# Shaping a nanobody against Immunity protein 53

Our target was Immunity protein 53, a bacterial protein, or possibly one domain of it. The site was a largely helical surface bordered by strands and loops.

Target sequence: MSLIKKIQNWYVNQCDGGWEHEFGITIESLDNPGWKVVIPLERTSCEKKEFNIVDIERSENDWIRCEVRDLKFYGYGGSENLEEIMSIFINYAYIE

Starting nanobody: QVQLVESGGGLVQAGGSLRLSCAASGSSFILLAKGWYRQAPGKQRELVAAISVQEMTKYADSVKGRFTISRGNAKNTVYLQMNSLSVEDTAVYYCAAAGFAGVYDLADESSYDYWGQGTQVTVSS

Nothing was measured at the bench: all structures and effects on binding were computed. Numbering ran sequentially along each chain, without an antibody scheme.

At the start, the nanobody's CDR1 loop lay against the target helix bearing Glu84, Ser87, Ile88 and Asn91. CDR2 reached target Phe51, Asn52, Ile95 and Glu96, while CDR3 followed the helix and met target Lys6. Each variant was compared with the parent sequence, the best design up to that point, and every replacement was in the binder.

## Leu32→Tyr / Val103→Asn

Leu32 rested on target Ser87, Ile88 and Asn91, and the Val103 backbone hydrogen-bonded to that asparagine. With tyrosine and asparagine in their places, predicted affinity decreased sharply. No reliable binding geometry emerged; the ring may have crowded the helix, but neither replacement was isolated.

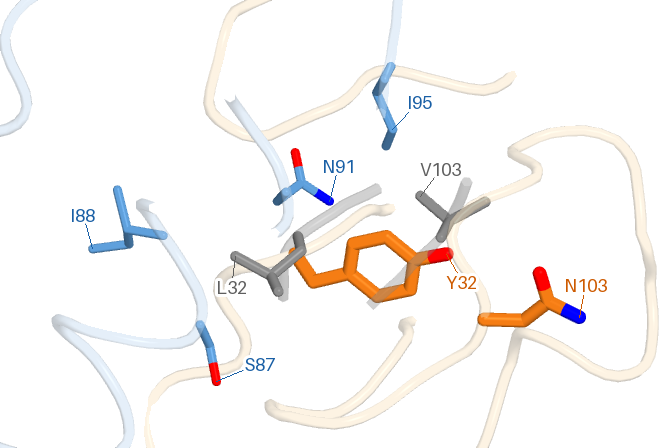
Leu32→Tyr / Val103→Asn, with old side chains gray, new ones orange, and target Ser87, Ile88, Asn91 and Ile95 blue. The close-ups each come from a single predicted structure, whose polar contacts are dashed; the text counts only contacts that most of the models share.

## Phe29→Tyr / Met56→Val

This variant added a hydroxyl to Phe29, which touched target Glu84, and shortened Met56, which lay on target Ile95 and Glu96. The modelled interaction got stronger, and both replacements were kept. Tyr29 only grazed target Arg58 and Glu84, Val56 retained methionine's partners, and binder Ser52 settled against target Ile95. CDR2 perhaps fitted more closely, though either replacement could have been responsible.

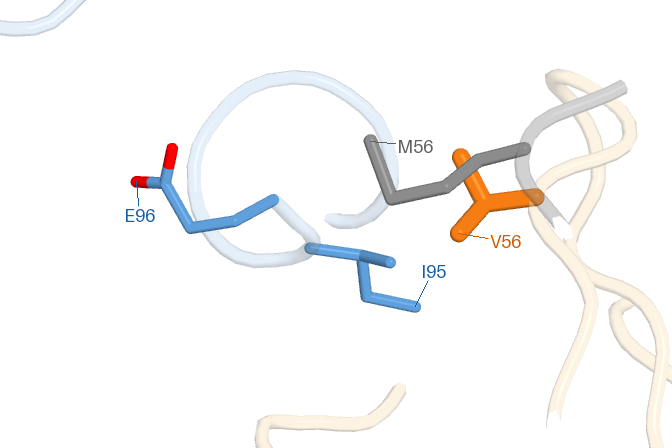
Met56→Val beside target Ile95 and Glu96.

## Ala101→Ile / Tyr104→Trp

Here two CDR3 residues grew: Ala101, whose backbone hydrogen-bonded to target Lys6, and Tyr104, which leaned on target Lys6 and Tyr94. The pair was expected to reduce affinity greatly. The nanobody's placement became uncertain, possibly because the loop lacked room for the added bulk.

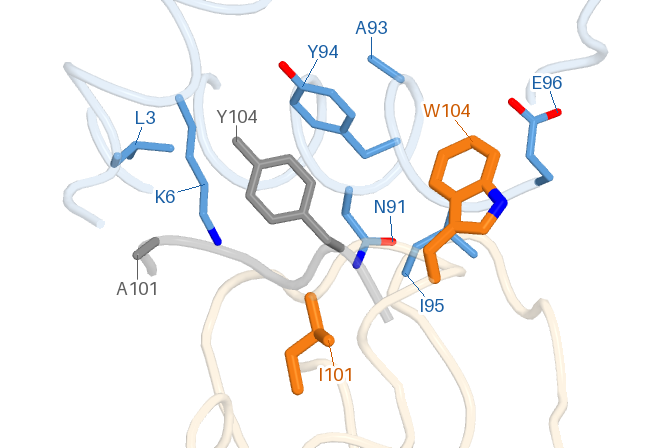
Ala101→Ile / Tyr104→Trp laid onto the parent's pose, near target Lys6, Tyr94 and Ile95.

## Gln54→Phe

Phenylalanine replaced a glutamine that nestled among target Phe51, Asn52 and Tyr92, hydrogen-bonding to Asn52 through backbone and side chain. The modelled interaction got much weaker, with no dependable arrangement of the complex. A phenyl ring cannot reproduce the amide's bond to the target backbone, which probably anchored CDR2.

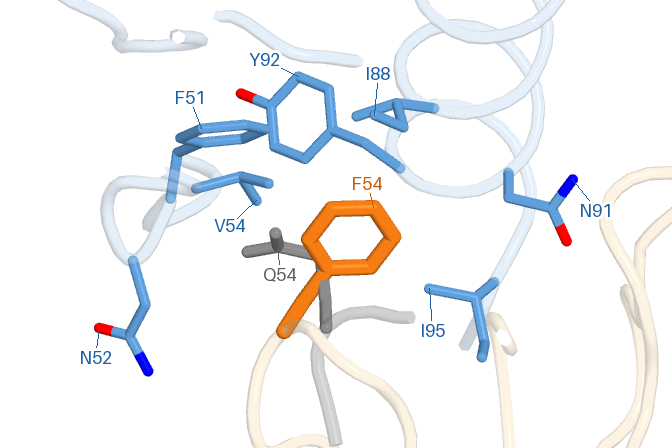
Gln54→Phe among target Phe51, Asn52 and Tyr92.

## Gly99→His

Gly99, which just brushed target Ser87, became histidine. A large decrease in predicted affinity followed, and the binder could not be placed reliably. Glycine's small size or backbone freedom may have been what let CDR3 fit.

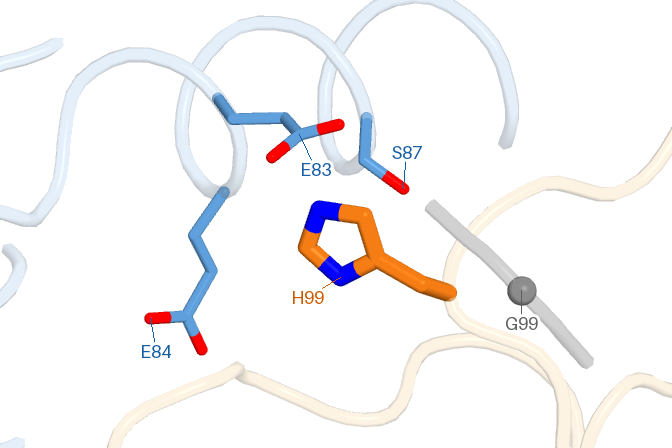
Gly99→His laid onto the parent's pose, near target Glu83, Glu84 and Ser87.

## Ser28→Lys / Ser52→Gln / Gln54→Asp

Before these replacements, Ser28 skimmed target Arg58 and Asp62, Ser52 touched target Ile95, and Gln54 bonded to target Asn52. Predicted affinity fell steeply, leaving no trustworthy contacts to inspect. Aspartate, shorter than glutamine and negatively charged, may have suited the target loop poorly, although the other changes could also have hurt.

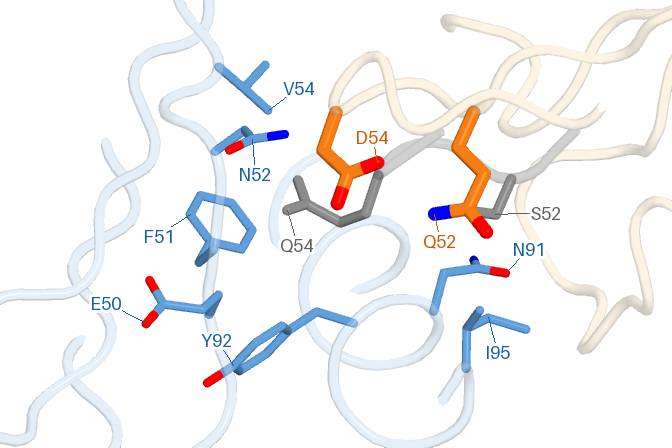
Ser52→Gln / Gln54→Asp near target Phe51, Asn52, Tyr92 and Ile95.

## Phe100→Leu

Leucine took over from Phe100, which lay across target Glu83 and Glu84. Predicted affinity increased, and Leu100 entered the parent sequence. It kept both partners and added packing and a backbone hydrogen bond to target Ser87, while binder Tyr29 and Leu32 closed onto target Glu84 and Ile88, respectively. The smaller hydrophobic group probably let both loops approach the helix.

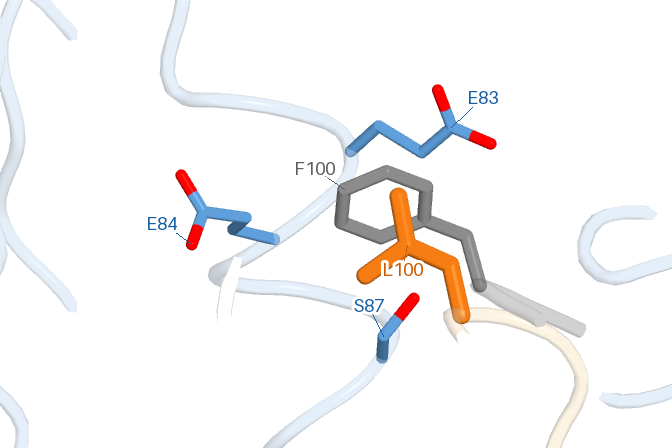
Phe100→Leu against target Glu83, Glu84 and Ser87.

## Ser28→Glu / Ser52→Asn / Val103→Tyr

Of the residues replaced here, Val103 rested on target Ile95, while the serines made only glancing contacts, Ser28 around target Arg58 and Ser52 around target Asn91. The modelled interaction became far weaker. The Glu28 backbone bonded to target Arg58, but Tyr103 merely grazed target Lys6, and binder Ile30, Leu32 and Leu106 lost packing on target Ile88 or Ile95. Those hydrophobic losses likely outweighed the new bond.

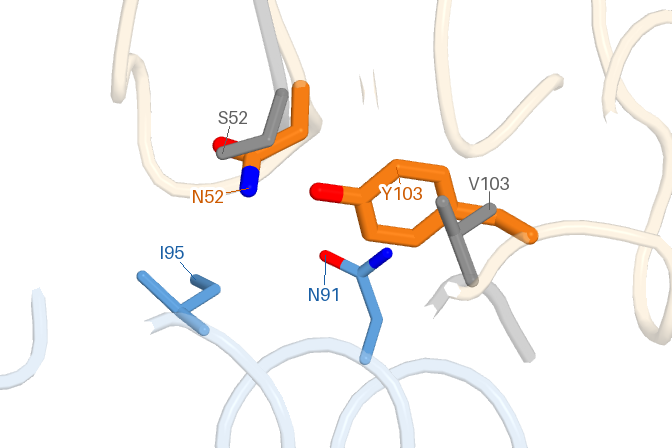
Ser52→Asn / Val103→Tyr near target Asn91 and Ile95.

## Tyr29→Glu / Val53→Asn / Gly102→Asp

Tyr29 lay on target Glu84, while Val53 and Gly102 scarcely reached target Asn91 and Lys6, respectively. Replacing all three was expected to reduce affinity substantially. Asp102 formed a salt bridge with target Lys6, yet binder Gln54 and Leu100 lost their backbone hydrogen bonds. The charge pair apparently could not compensate, and target Glu84 may also have repelled Glu29.

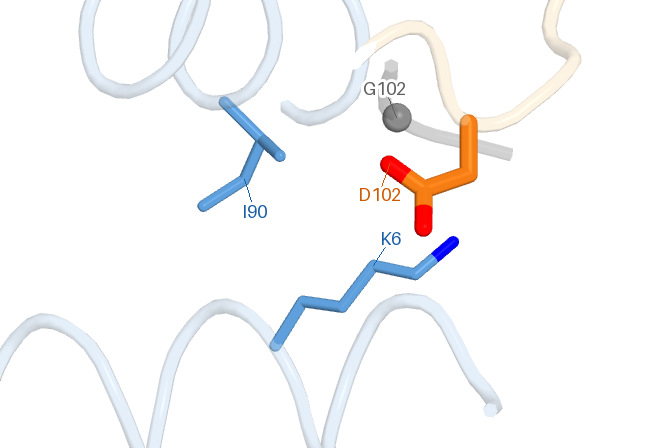
Gly102→Asp beside target Lys6 and Ile90.

## Tyr29→Phe / Leu32→Asn / Ser52→Arg

This variant altered Tyr29, on target Glu84; Leu32, on target Ser87, Ile88 and Asn91; and Ser52, lightly touching target Asn91 and Ile95. Predicted affinity dropped markedly, and no convincing complex formed. Arginine may have been too large, but the cause remained unresolved.

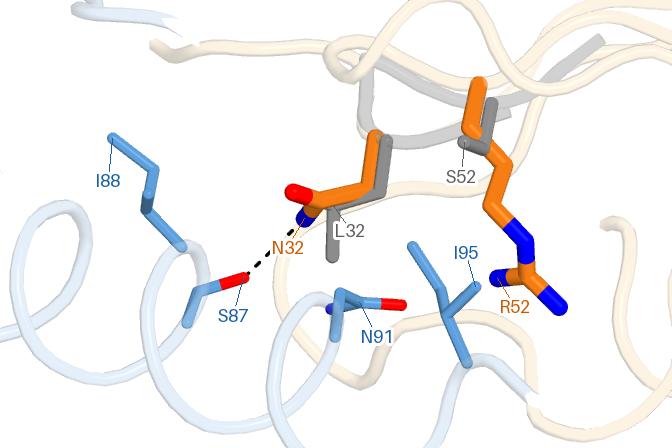
Leu32→Asn / Ser52→Arg facing target Ser87, Ile88, Asn91 and Ile95.

## Leu32→Ile / Ser52→Gly / Asp105→Asn

The helix-facing Leu32 and loosely engaged Ser52 changed along with Asp105, which had no lasting target partner. The result was a much weaker modelled interaction. Ile32 kept leucine's contacts and binder Val53 gained target Asn91, but binder Ile30 left target Ile56 and Ile88, and Gln54 lost its backbone bond. Altered branching or added flexibility may have shifted the loops.

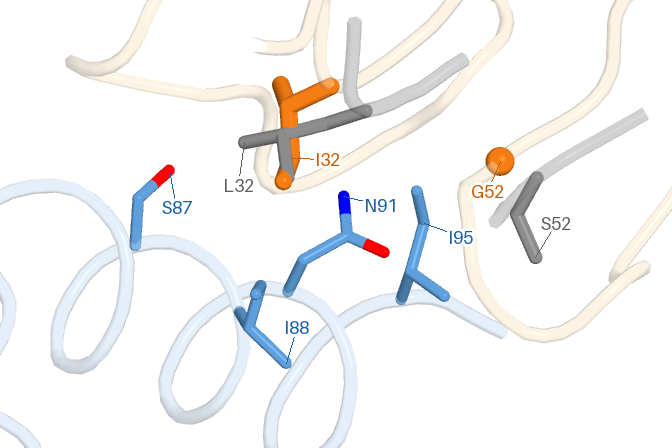
Leu32→Ile / Ser52→Gly facing target Ser87, Ile88, Asn91 and Ile95.

## Tyr29→His / Ile30→Met / Val53→Asn

Tyr29 and Ile30 both touched target Glu84, Ile30 also covered target Ile56 and Ile88, and Val53 skimmed target Asn91. With all three replaced, predicted affinity decreased. Met30 kept the backbone bond to target Glu84 but packed on target Val54 and Ile88, and His29 made little contact. Binder Tyr104 gained target Met1 and Asn9, while Leu100 lost packing on target Ser87, suggesting a less favorable seating.

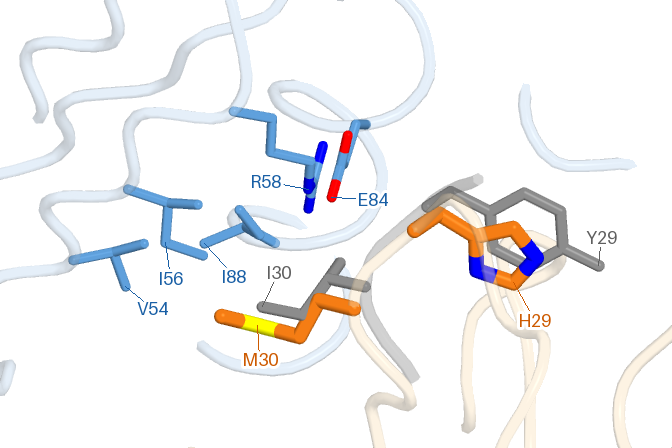
Tyr29→His / Ile30→Met near target Val54, Ile56, Glu84 and Ile88.

## Lys34→Met

Methionine replaced Lys34, a CDR1 residue without a persistent target contact. The change was expected to enhance affinity and was carried forward. Met34 had no regular partner either, so contacts did not explain the gain; removing the charge might have steadied the nanobody's own loops.

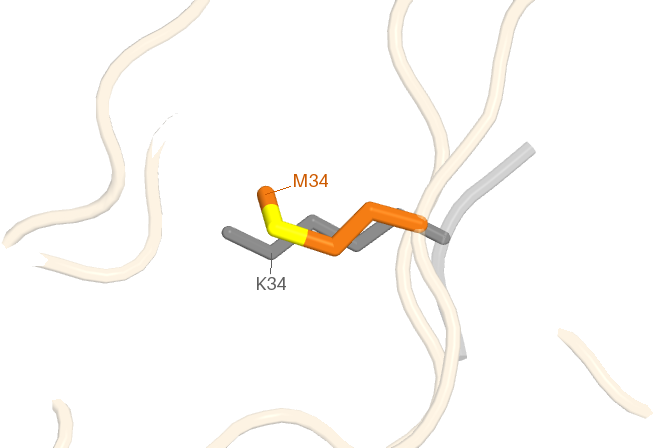
Lys34→Met, with no target residue near enough to draw.

## Leu32→Phe

Leu32, still against target Ser87, Ile88 and Asn91, became phenylalanine. The modelled interaction got weaker. The ring kept those partners, but binder Ile30 and Leu100 lost some packing on the helix, and Ala101 lost its bond to target Lys6. Aromatic bulk plausibly displaced its neighbors, consistent with the earlier tyrosine variant.

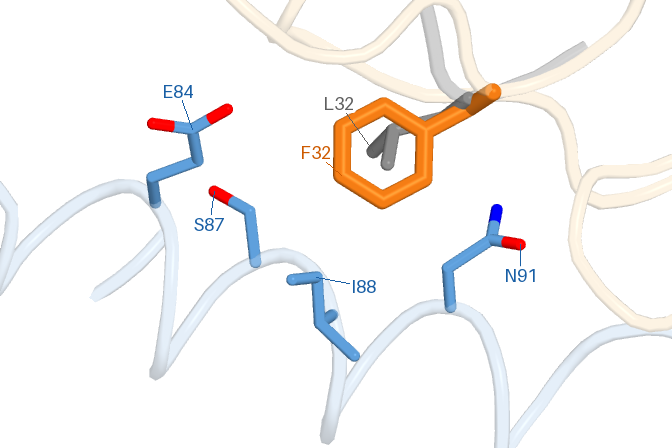
Leu32→Phe against target Ser87, Ile88 and Asn91.

## Tyr104→Val

Valine replaced the tyrosine lying on target Lys6 and Tyr94. Predicted affinity was essentially unchanged, so the parent sequence stayed. Val104 held only target Tyr94, but the backbones of binder Leu32 and Gly102 bonded to target Asn91 and Lys6, respectively, and Val56 regained target Ile95. Gains and losses seemingly balanced.

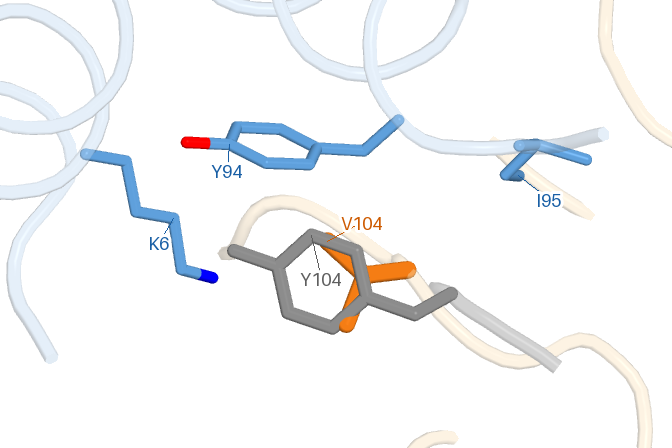
Tyr104→Val near target Lys6, Tyr94 and Ile95.

## Ile30→Leu / Leu32→Ala

These replacements reshaped Ile30, on target Ile56, Glu84 and Ile88, and trimmed Leu32, on target Ser87, Ile88 and Asn91. The modelled interaction held about level, and neither was kept. Leu30 preserved most contacts, whereas Ala32 hardly reached target Asn91. New packing by binder Val56 and Val103 on target Ile95, with a Gly102 backbone bond to target Lys6, may have compensated.

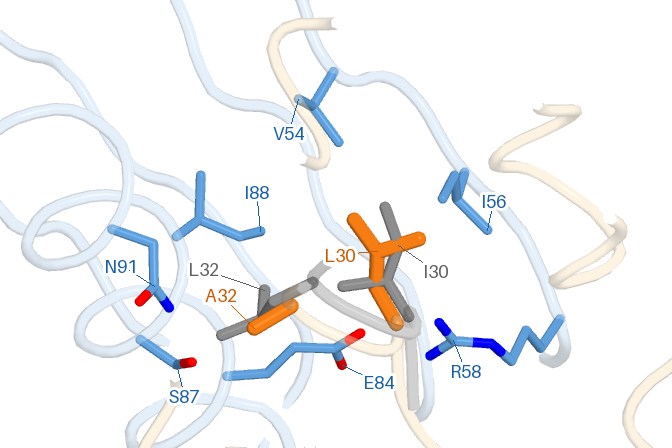
Ile30→Leu / Leu32→Ala near target Ile56, Glu84, Ile88 and Asn91.

## Tyr29→Phe

This variant removed only the hydroxyl from Tyr29, which rested on target Glu84. Predicted affinity decreased greatly. Phe29 had no sustained target contact, although binder Val56 picked up target Glu96. The hydroxyl presumably helped hold the ring on this charged surface, though no hydrogen bond from it was seen.

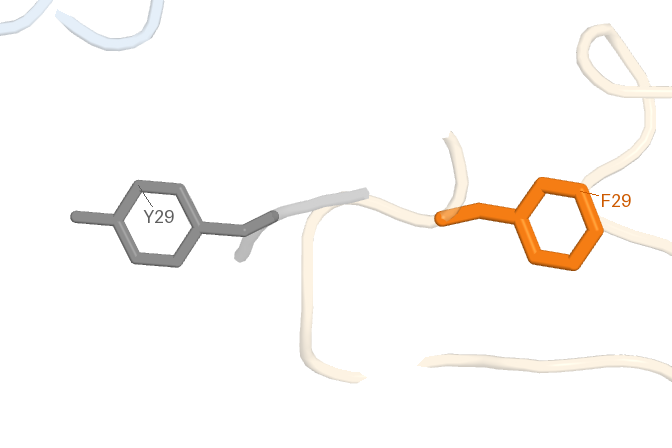
Tyr29→Phe, with the parent laid onto the new pose and no target residue near enough to draw.

## Leu32→Gln / Leu100→Ile / Tyr104→Val

Leu32 touched target Ser87, Ile88 and Asn91; Leu100, target Glu83, Glu84 and Ser87; and Tyr104, target Lys6 and Tyr94. Together the replacements strengthened the modelled interaction, and all were kept. Gln32 hydrogen-bonded to target Ser87 through its side chain and to target Asn91 through its backbone, while Ile100 and Val104 preserved their predecessors' contacts. Binder Val56 gained target Ile95 and Gly102 bonded to target Lys6, though Ile30 lost target Ile88. An amide plausibly suited this polar stretch of helix, but glutamine was never tested alone.

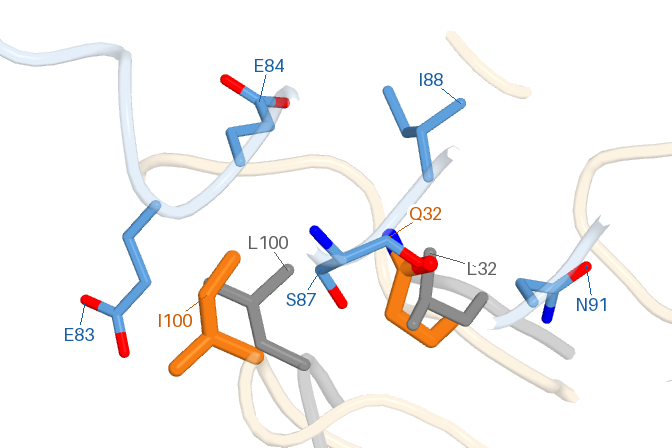
Leu32→Gln / Leu100→Ile along target Glu83, Glu84, Ser87, Ile88 and Asn91.

## What this target wanted from a binder

That variant was the best overall, with predicted affinity far above the start. It carried Phe29→Tyr / Leu32→Gln / Lys34→Met / Met56→Val / Phe100→Ile / Tyr104→Val.

Final sequence: QVQLVESGGGLVQAGGSLRLSCAASGSSYILQAMGWYRQAPGKQRELVAAISVQEVTKYADSVKGRFTISRGNAKNTVYLQMNSLSVEDTAVYYCAAAGIAGVVDLADESSYDYWGQGTQVTVSS

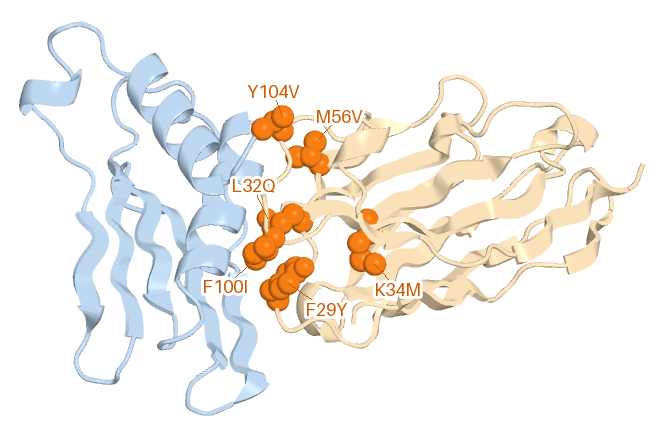
The whole final complex, with the target pale blue, the binder pale orange, and side chains differing from the start as orange spheres.

Along the target helix, the predictions favored a binder with tyrosine at 29, a branched hydrophobic residue at 30 reaching target Ile56, and leucine or isoleucine at 100, with backbone hydrogen bonds to target Glu84 and Ser87. The best combination also placed a hydrogen-bonding glutamine at 32, with methionine away from the interface at 34.

At the edges, they favored binder Gln54 against target Asn52, aliphatic residues at binder 56, 103 and 106 around target Ile95, and small residues at 99, 101 and 102, where the CDR3 backbone approached target Lys6 and Ser87. Binder position 104 accepted tyrosine or valine.

They disfavored phenylalanine at binder 29, 32, 54 and 100, and histidine at 99. Every variant replacing binder Ser52 also fared poorly, though always alongside other changes. Even a new salt bridge came with lower predicted affinity when existing backbone hydrogen bonds were lost.